How does a nanobody hold on to a surface where acidic side chains and an arginine sit among greasy patches and loops of backbone? Each polar group it covers gives up water and needs a new partner, while each greasy patch needs a side chain that fits. That is the problem posed by this site on a CdiI immunity protein domain-containing protein from Methylocystis sp. All the structures and changes in binding here are computed, not measured.

Target: MPAPKPTPEFKSIVGVFCPYADEVYSSAEEMVDAGWQTLLESQLETAKAYIEELVSGKYSEEELRDVWRASNANVSPFRGAEGSCTEFLEFIRSRYDKFERSWESDE

Starting nanobody: EVQLVESGGGLVQPGGSLRLSCVGSGRSLSFYNIGWYRQAPGQEPEFLARIFVSGNTEYADSVKGRFTISRDLAKSTVYLQMDYLKPEDTAVYYCNAEFILTDDEAWGQGTQVTVSS

The predicted pose of the binder on its target:
Amino acid sequence: MPAPKPTPEFKSIVGVFCPYADEVYSSAEEMVDAGWQTLLESQLETAKAYIEELVSGKYSEEELRDVWRASNANVSPFRGAEGSCTEFLEFIRSRYDKFERSWESDE
Amino acid sequence: EVQLVESGGGLVQPGGSLRLSCVGSGRSLSFYNIGWYRQAPGQEPEFLARIFVSGNTEYADSVKGRFTISRDLAKSTVYLQMDYLKPEDTAVYYCNAEFILTDDEAWGQGTQVTVSS
């Protein structure tokens, strides 16, 4: 079953990823956070829900790599151990939790 | 381009422990998935452990519970703690770094681990 096509919100997040990101950001965390920061507050739940669907366990690693290739990401296909694309998507999702907690703290 | 140097190998008795180090230079390891592999003479390389950019880890079944991968990004170092070593663990151990955004990949030169009584 093919995974859902990348949404505009997802494309906006991964669109900041580039081959020289380590010259722009000091860490992968900072790069991913910059991706989330491209979104308006009203778009955040849509992006979160899309990524949660991708990592739901319904889709194969190959199907997730196809989503990645169809997005704005300027990256090579994931390689190495099974589930590496899934792991990176989970990493992206996890940064929302930190971002969300920051908002809650400011209230 | 990232460069990797392993150290910490040596001769150890069965049941003993060793800690291997993999020191990276040239680029920040925070953008790399880092893995440990080993190769015994006449055999194919075997995956052992990986630490992802997120800090999450995975292990081969053959070493789960005995080996622990960790990192100290401030020191640009990834470790493999090896406990309850067996003669079957005798091999050259290599670290590998895969950049998360490209096909860039690096291997260290390897460090010999010998488990013998």

Numbering runs sequentially along each chain, with no antibody scheme. Residues belong to the nanobody unless marked as the target's. Each step makes its swaps on the running best, initially the starting design, and is compared with it.

## Step 1: Positions 52, 54 and 104

In which direction do Phe52 to Tyr, Ser54 to Asp and Asp104 to Tyr push predicted binding?

Result: Sharply downward. Ser54 hydrogen-bonds to the target's Glu87, whereas Asp puts a negative charge beside that acid, a likely source of repulsion. Tyr52 only grazes the same glutamate, and Tyr104 loses a backbone hydrogen bond with the target's Arg79.

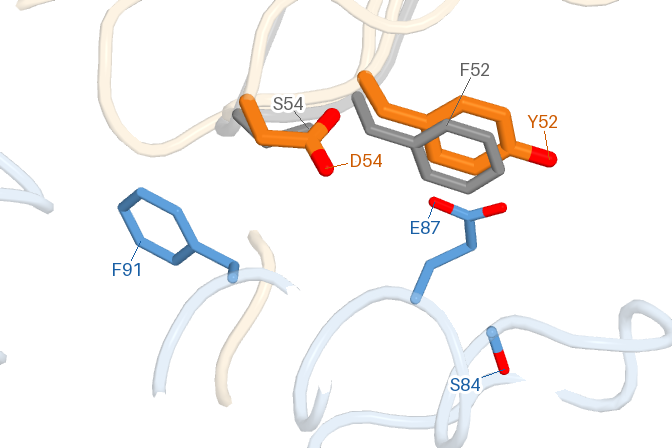
Ser54 to Asp and Phe52 to Tyr near the target's Glu87 and Phe91, with old side chains gray, new ones orange and target residues blue. Each close-up shows one of several predicted models, with close polar atoms joined by dashes; the text counts only contacts that most of the models share.

## Step 2: Positions 28 and 34

Would the nanobody bind better or worse after Ser28 to Thr and Ile34 to Val?

Result: Neither; predicted binding is similar, so the running best stays. Position 28 in CDR1 just brushes the target's Ser26 either way, and position 34 has no lasting contact.

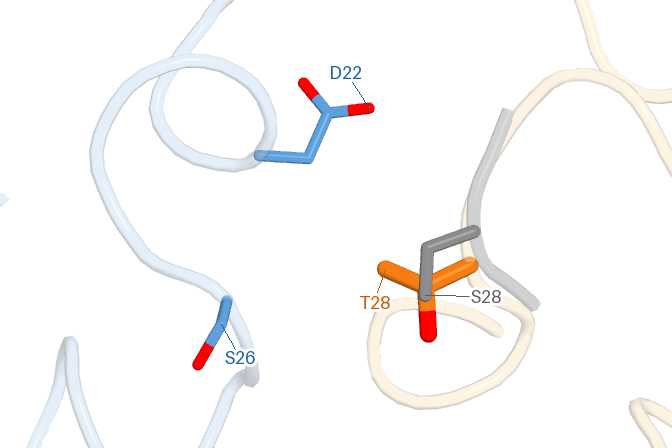
Ser28 to Thr near the target's Asp22 and Ser26.

## Step 3: Positions 30 and 99

Would Ser30 to Phe and Phe99 to Glu disrupt binding?

Result: Yes, modelled binding weakens. Phe30 adds contact with the target's Ser26, but Glu99 in CDR3 abandons the packing that Phe had against the target's Asp22. Two acids plausibly make poor neighbors here.

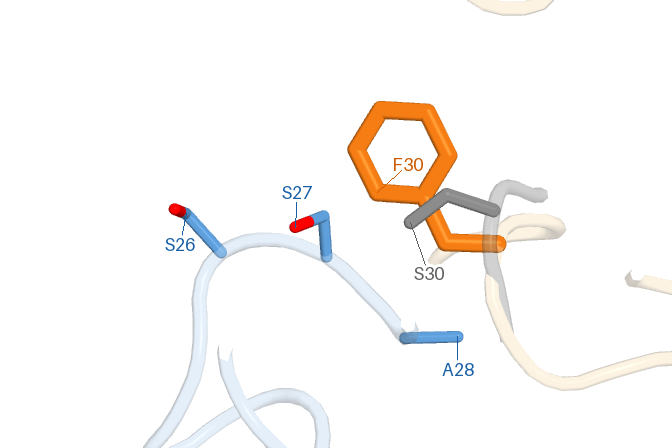
Ser30 to Phe beside the target's Ser26, Ser27 and Ala28.

## Step 4: Positions 27 and 101

Would Arg27 to Asn and Leu101 to Tyr be a gain or a loss?

Result: A large predicted loss. Asn27 reduces a salt bridge with the target's Asp22 to a neutral hydrogen bond. Tyr101 keeps Leu's contacts with the target's Met31 and Val75 and reaches further, but loses a backbone hydrogen bond to the target's Ser76. Touching more need not mean fitting better.

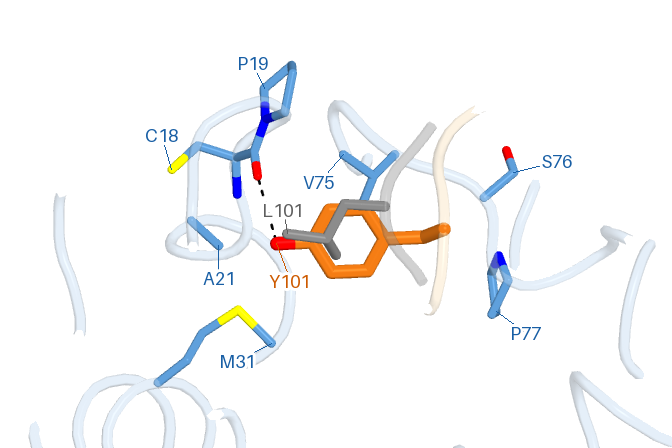
Leu101 to Tyr among the target's Cys18, Met31, Val75 and Ser76.

## Step 5: Positions 56 and 58

In what direction, if any, would Asn56 to Thr and Glu58 to Gln move binding?

Result: Upward in the prediction, and both CDR2 swaps join the running best. Thr56 keeps Asn's hydrogen bond to the target's Glu87 and adds packing against it. Glu58 hardly reaches the target's Glu82, while Gln hydrogen-bonds to its backbone. Trading a charge for a hydrogen-bond donor probably suits this acidic patch.

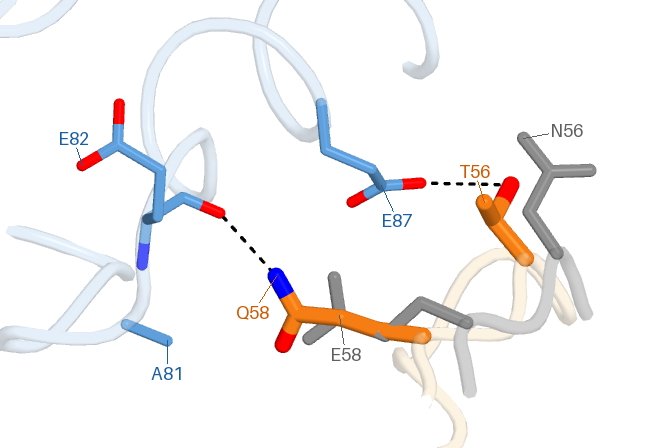
Asn56 to Thr and Glu58 to Gln with the target's Glu82 and Glu87.

## Step 6: Positions 33, 58 and 99

How do Asn33 to Glu, Gln58 to Glu and Phe99 to His alter the interaction?

Result: It is predicted to weaken greatly. Glu58 forfeits the hydrogen bond to the target's Glu82 backbone, and Glu33 adds a charge that merely skims the target's Ser84. His99 hydrogen-bonds to the target's Asp22 but lacks the backbone bond Phe now makes with the target's Arg79.

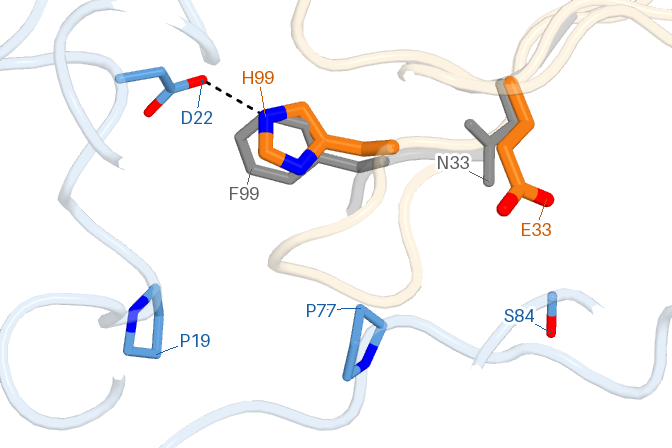
Phe99 to His and Asn33 to Glu with the target's Asp22 and Ser84.

## Step 7: Positions 52 and 54

Which way do Phe52 to Leu and Ser54 to Arg push binding?

Result: Steeply downward, the prediction says. Arg54 replaces serine's hydrogen bond with salt bridges to the target's Glu87 and Glu90, which looks attractive. However, Leu52 loses the ring's contact with the target's Ser84, and Val53 leaves the target's Phe88. Exposed salt bridges may not repay lost packing.

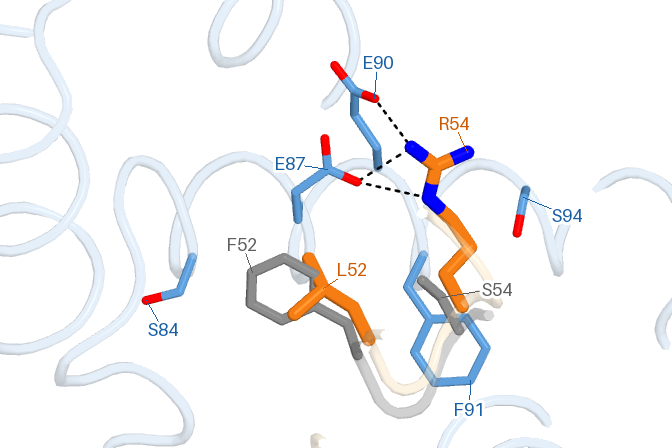
Ser54 to Arg and Phe52 to Leu near the target's Ser84, Glu87 and Glu90.

## Step 8: Positions 27, 33 and 54

Is binding better or worse after Arg27 to Thr, Asn33 to Val and Ser54 to Trp?

Result: Much worse, as modelled. Thr27 offers the target's Asp22 a hydrogen bond in place of the salt bridge, and position 33 stays out of contact. Trp54 keeps serine's partners, but neighboring Val53 loses the target's Ala28 and Phe88, perhaps because the bulky ring shifts CDR2.

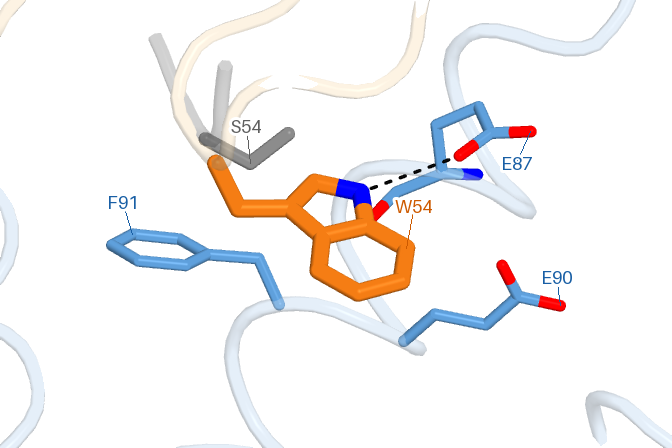
Ser54 to Trp against the target's Glu87 and Phe91.

## Step 9: Positions 31 and 53

Would Phe31 to Tyr and Val53 to Ile disrupt binding?

Result: No, predicted binding looks undisturbed, and the running best is unchanged. Tyr31 keeps most of Phe's packing, from the target's Asp22 to Met31, and adds hydrogen bonds to the backbone of the target's Tyr25 and Ser27. Ile53 stays on the target's Phe88 and Phe91 but leaves its Ala28. The trades appear to balance.

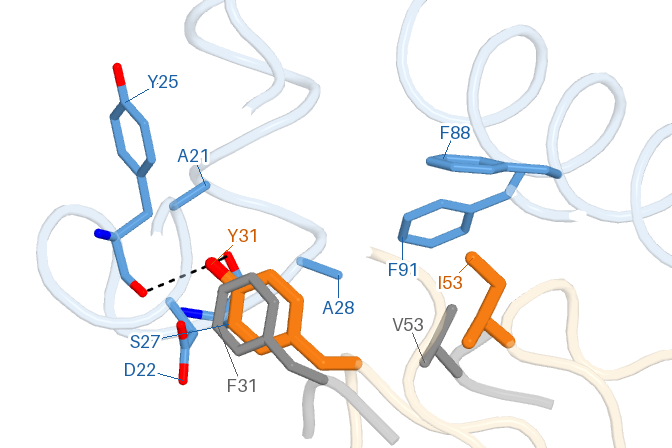
Phe31 to Tyr and Val53 to Ile with the target's Tyr25, Ser27, Phe88 and Phe91.

## Step 10: Positions 57 and 99

Are Thr57 to Pro and Phe99 to His a gain or a loss?

Result: A predicted gain, and both are carried forward. His99 adds a hydrogen bond to the target's Asp22, this time keeping Phe's packing there and the backbone bond to the target's Arg79. Its effect may depend on its company, given step 6. Position 57 has no steady contact either way, though proline could stiffen CDR2.

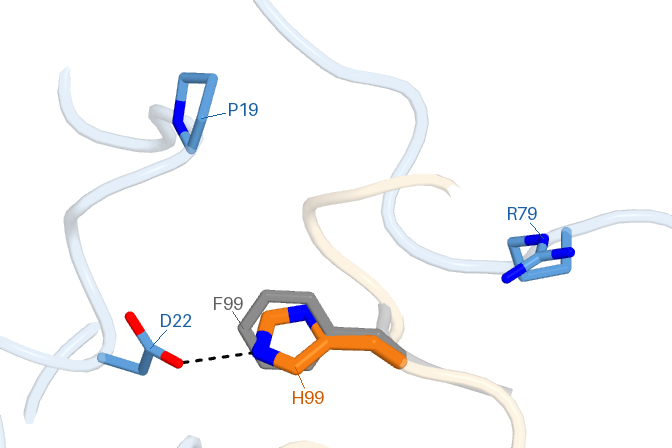
Phe99 to His with the target's Asp22 and Arg79.

## Step 11: Positions 30, 50 and 53

Where, if anywhere, would Ser30 to Asn, Arg50 to Phe and Val53 to Trp move binding?

Result: Far downward in the prediction, with no reliable bound structure to inspect. Beforehand, Ser30 hydrogen-bonds to the target's Ser26 backbone, Arg50 rests on its Ala81, and Val53 sits against its Ala28 and Phe88. Trp may be too large for that spot, but this is a guess.

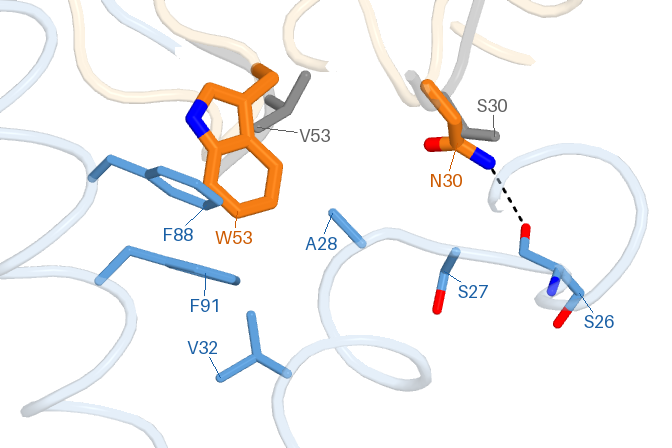
Val53 to Trp and Ser30 to Asn, drawn with the target's Ser26, Ala28 and Phe88.

## Step 12: Positions 31, 58 and 100

What do Phe31 to His, Gln58 to Gly and Ile100 to Met do to the interaction?

Result: They greatly diminish it in the model. The smaller, more polar His31 loses the target's Tyr25, Ala28 and Met31, and Gly58 has no side chain to reach the target's Glu82. Met100 trades the target's Pro77 for its Ala28, Met31 and Phe88, apparently without making up the difference.

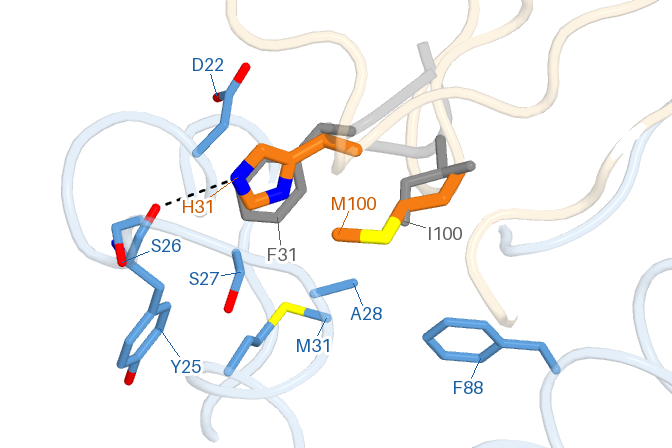
Phe31 to His and Ile100 to Met near the target's Tyr25, Ala28, Met31 and Phe88.

## Step 13: Positions 52 and 54

In which direction do Phe52 to Tyr and Ser54 to Gly push predicted binding?

Result: Downward. Tyr52 keeps Phe's packing and adds a hydrogen bond to the target's Glu82 backbone. Gly54, however, loses the bond to the target's Glu87 and most contact with its Phe91, making the missing serine a likely cause.

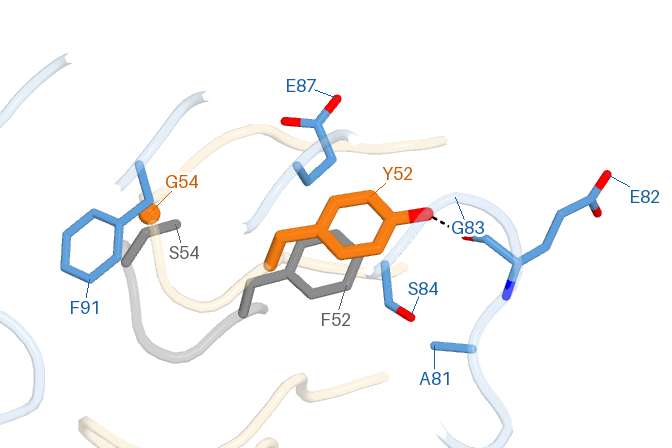
Phe52 to Tyr and Ser54 to Gly with the target's Glu82, Glu87 and Phe91.

## Step 14: Positions 33, 103 and 105

Would the nanobody bind better or worse after Asn33 to Asp, Asp103 to Tyr and Glu105 to Asp?

Result: Better, by prediction, and all three enter the running best. Asp103 and Glu105 only graze the target's Arg79. Tyr103 packs against that arginine and the target's Val75, makes a backbone hydrogen bond with the arginine, and bonds to the backbone of the target's Ser76 and Phe78. Asp105 forms a salt bridge with the arginine, and Asp33 comes just within its reach. A ring and nearby acids plausibly suit its flat, positive head.

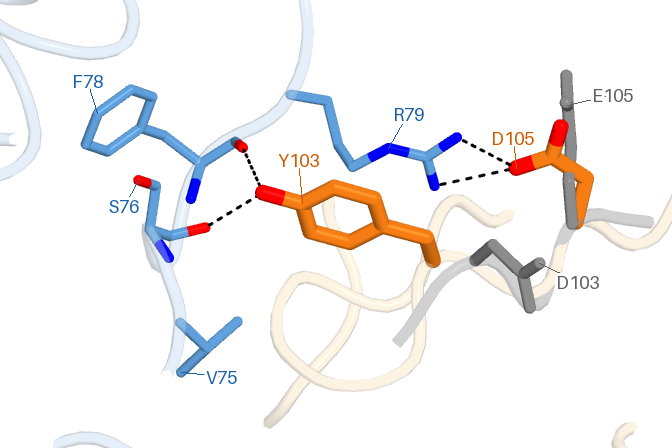
Asp103 to Tyr and Glu105 to Asp with the target's Val75, Ser76, Phe78 and Arg79.

## Step 15: Positions 27 and 101

Would Arg27 to Tyr and Leu101 to Phe disrupt binding?

Result: Yes, severely in the model. Tyr27 gives up the salt bridge to the target's Asp22 and finds no replacement. Phe101 leaves the target's Pro19 and spreads to its Phe17, Val75 and Ser76, while His99 loses its backbone bond to the target's Arg79. As in step 4, the missing charge and the added bulk cannot be separated.

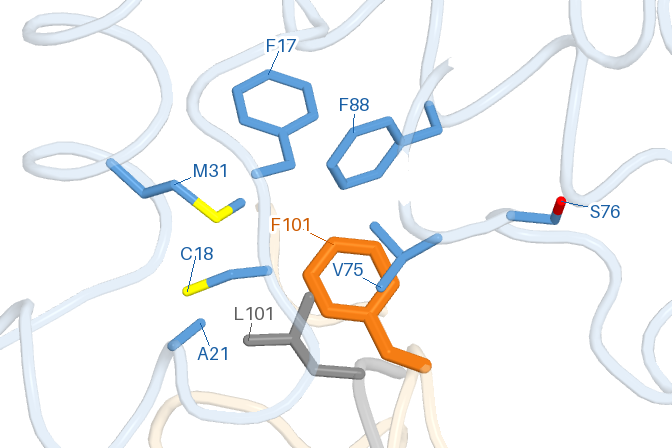
Leu101 to Phe among the target's Phe17, Met31, Val75 and Ser76.

## Step 16: Positions 31 and 53

Would Phe31 to Leu and Val53 to Ile be a gain or a loss?

Result: A large predicted loss. Leu31 drops the ring's contacts with the target's Tyr25, Ser27 and Met31, while Ile53 keeps valine's contacts and adds the target's Phe91. Because Ile53 is tolerated in step 9, losing the ring is the likelier cause.

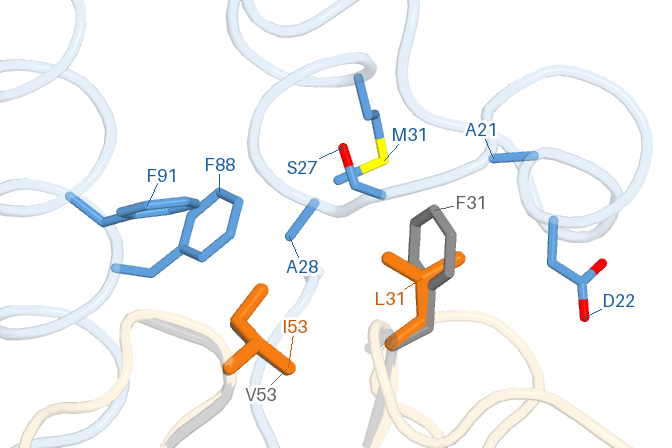
Phe31 to Leu and Val53 to Ile with the target's Ser27, Met31 and Phe91.

## What this target wants

The overall best design comes from step 14 and is predicted, with a confidently modelled interface, to bind far better than the start. It carries Asp33, Thr56, Pro57, Gln58, His99, Tyr103 and Asp105.

Final nanobody: EVQLVESGGGLVQPGGSLRLSCVGSGRSLSFYDIGWYRQAPGQEPEFLARIFVSGTPQYADSVKGRFTISRDLAKSTVYLQMDYLKPEDTAVYYCNAEHILTYDDAWGQGTQVTVSS

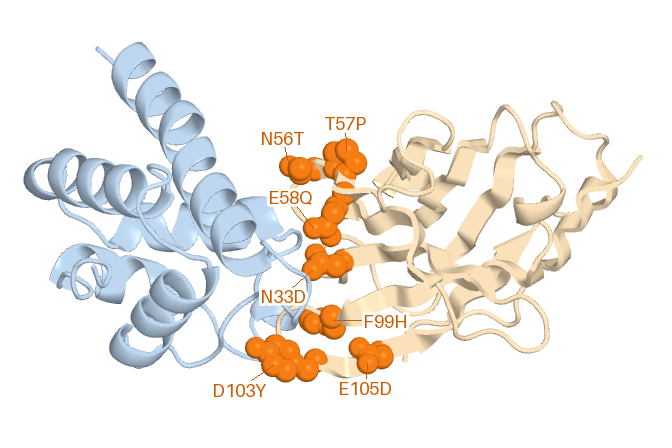
The final complex, with the target pale blue, the nanobody pale orange and side chains that differ from the start as orange spheres.

Since the swaps come in groups, each position's role is an inference. In CDR1, the predictions favor a positive Arg27 facing the target's Asp22, and Phe or Tyr at position 31. In CDR2, they favor Phe52, a compact greasy residue at 53, and small hydroxyl side chains at 54 and 56 for the target's Glu87, with neutral Gln58 reaching the target's Glu82 backbone. In CDR3, they favor His99 on the target's Asp22, aliphatic Ile100 and Leu101 on the greasy patches, and Tyr103 and Asp105 around the target's Arg79.

The predictions disfavor designs that put acids at 54, 58 or 99, replace Arg27 or Ser54, shrink the ring at 31, or bring large rings into 53 or 101. Overall they favor side chains matched to the local charge and space, even over those that touch more of the target.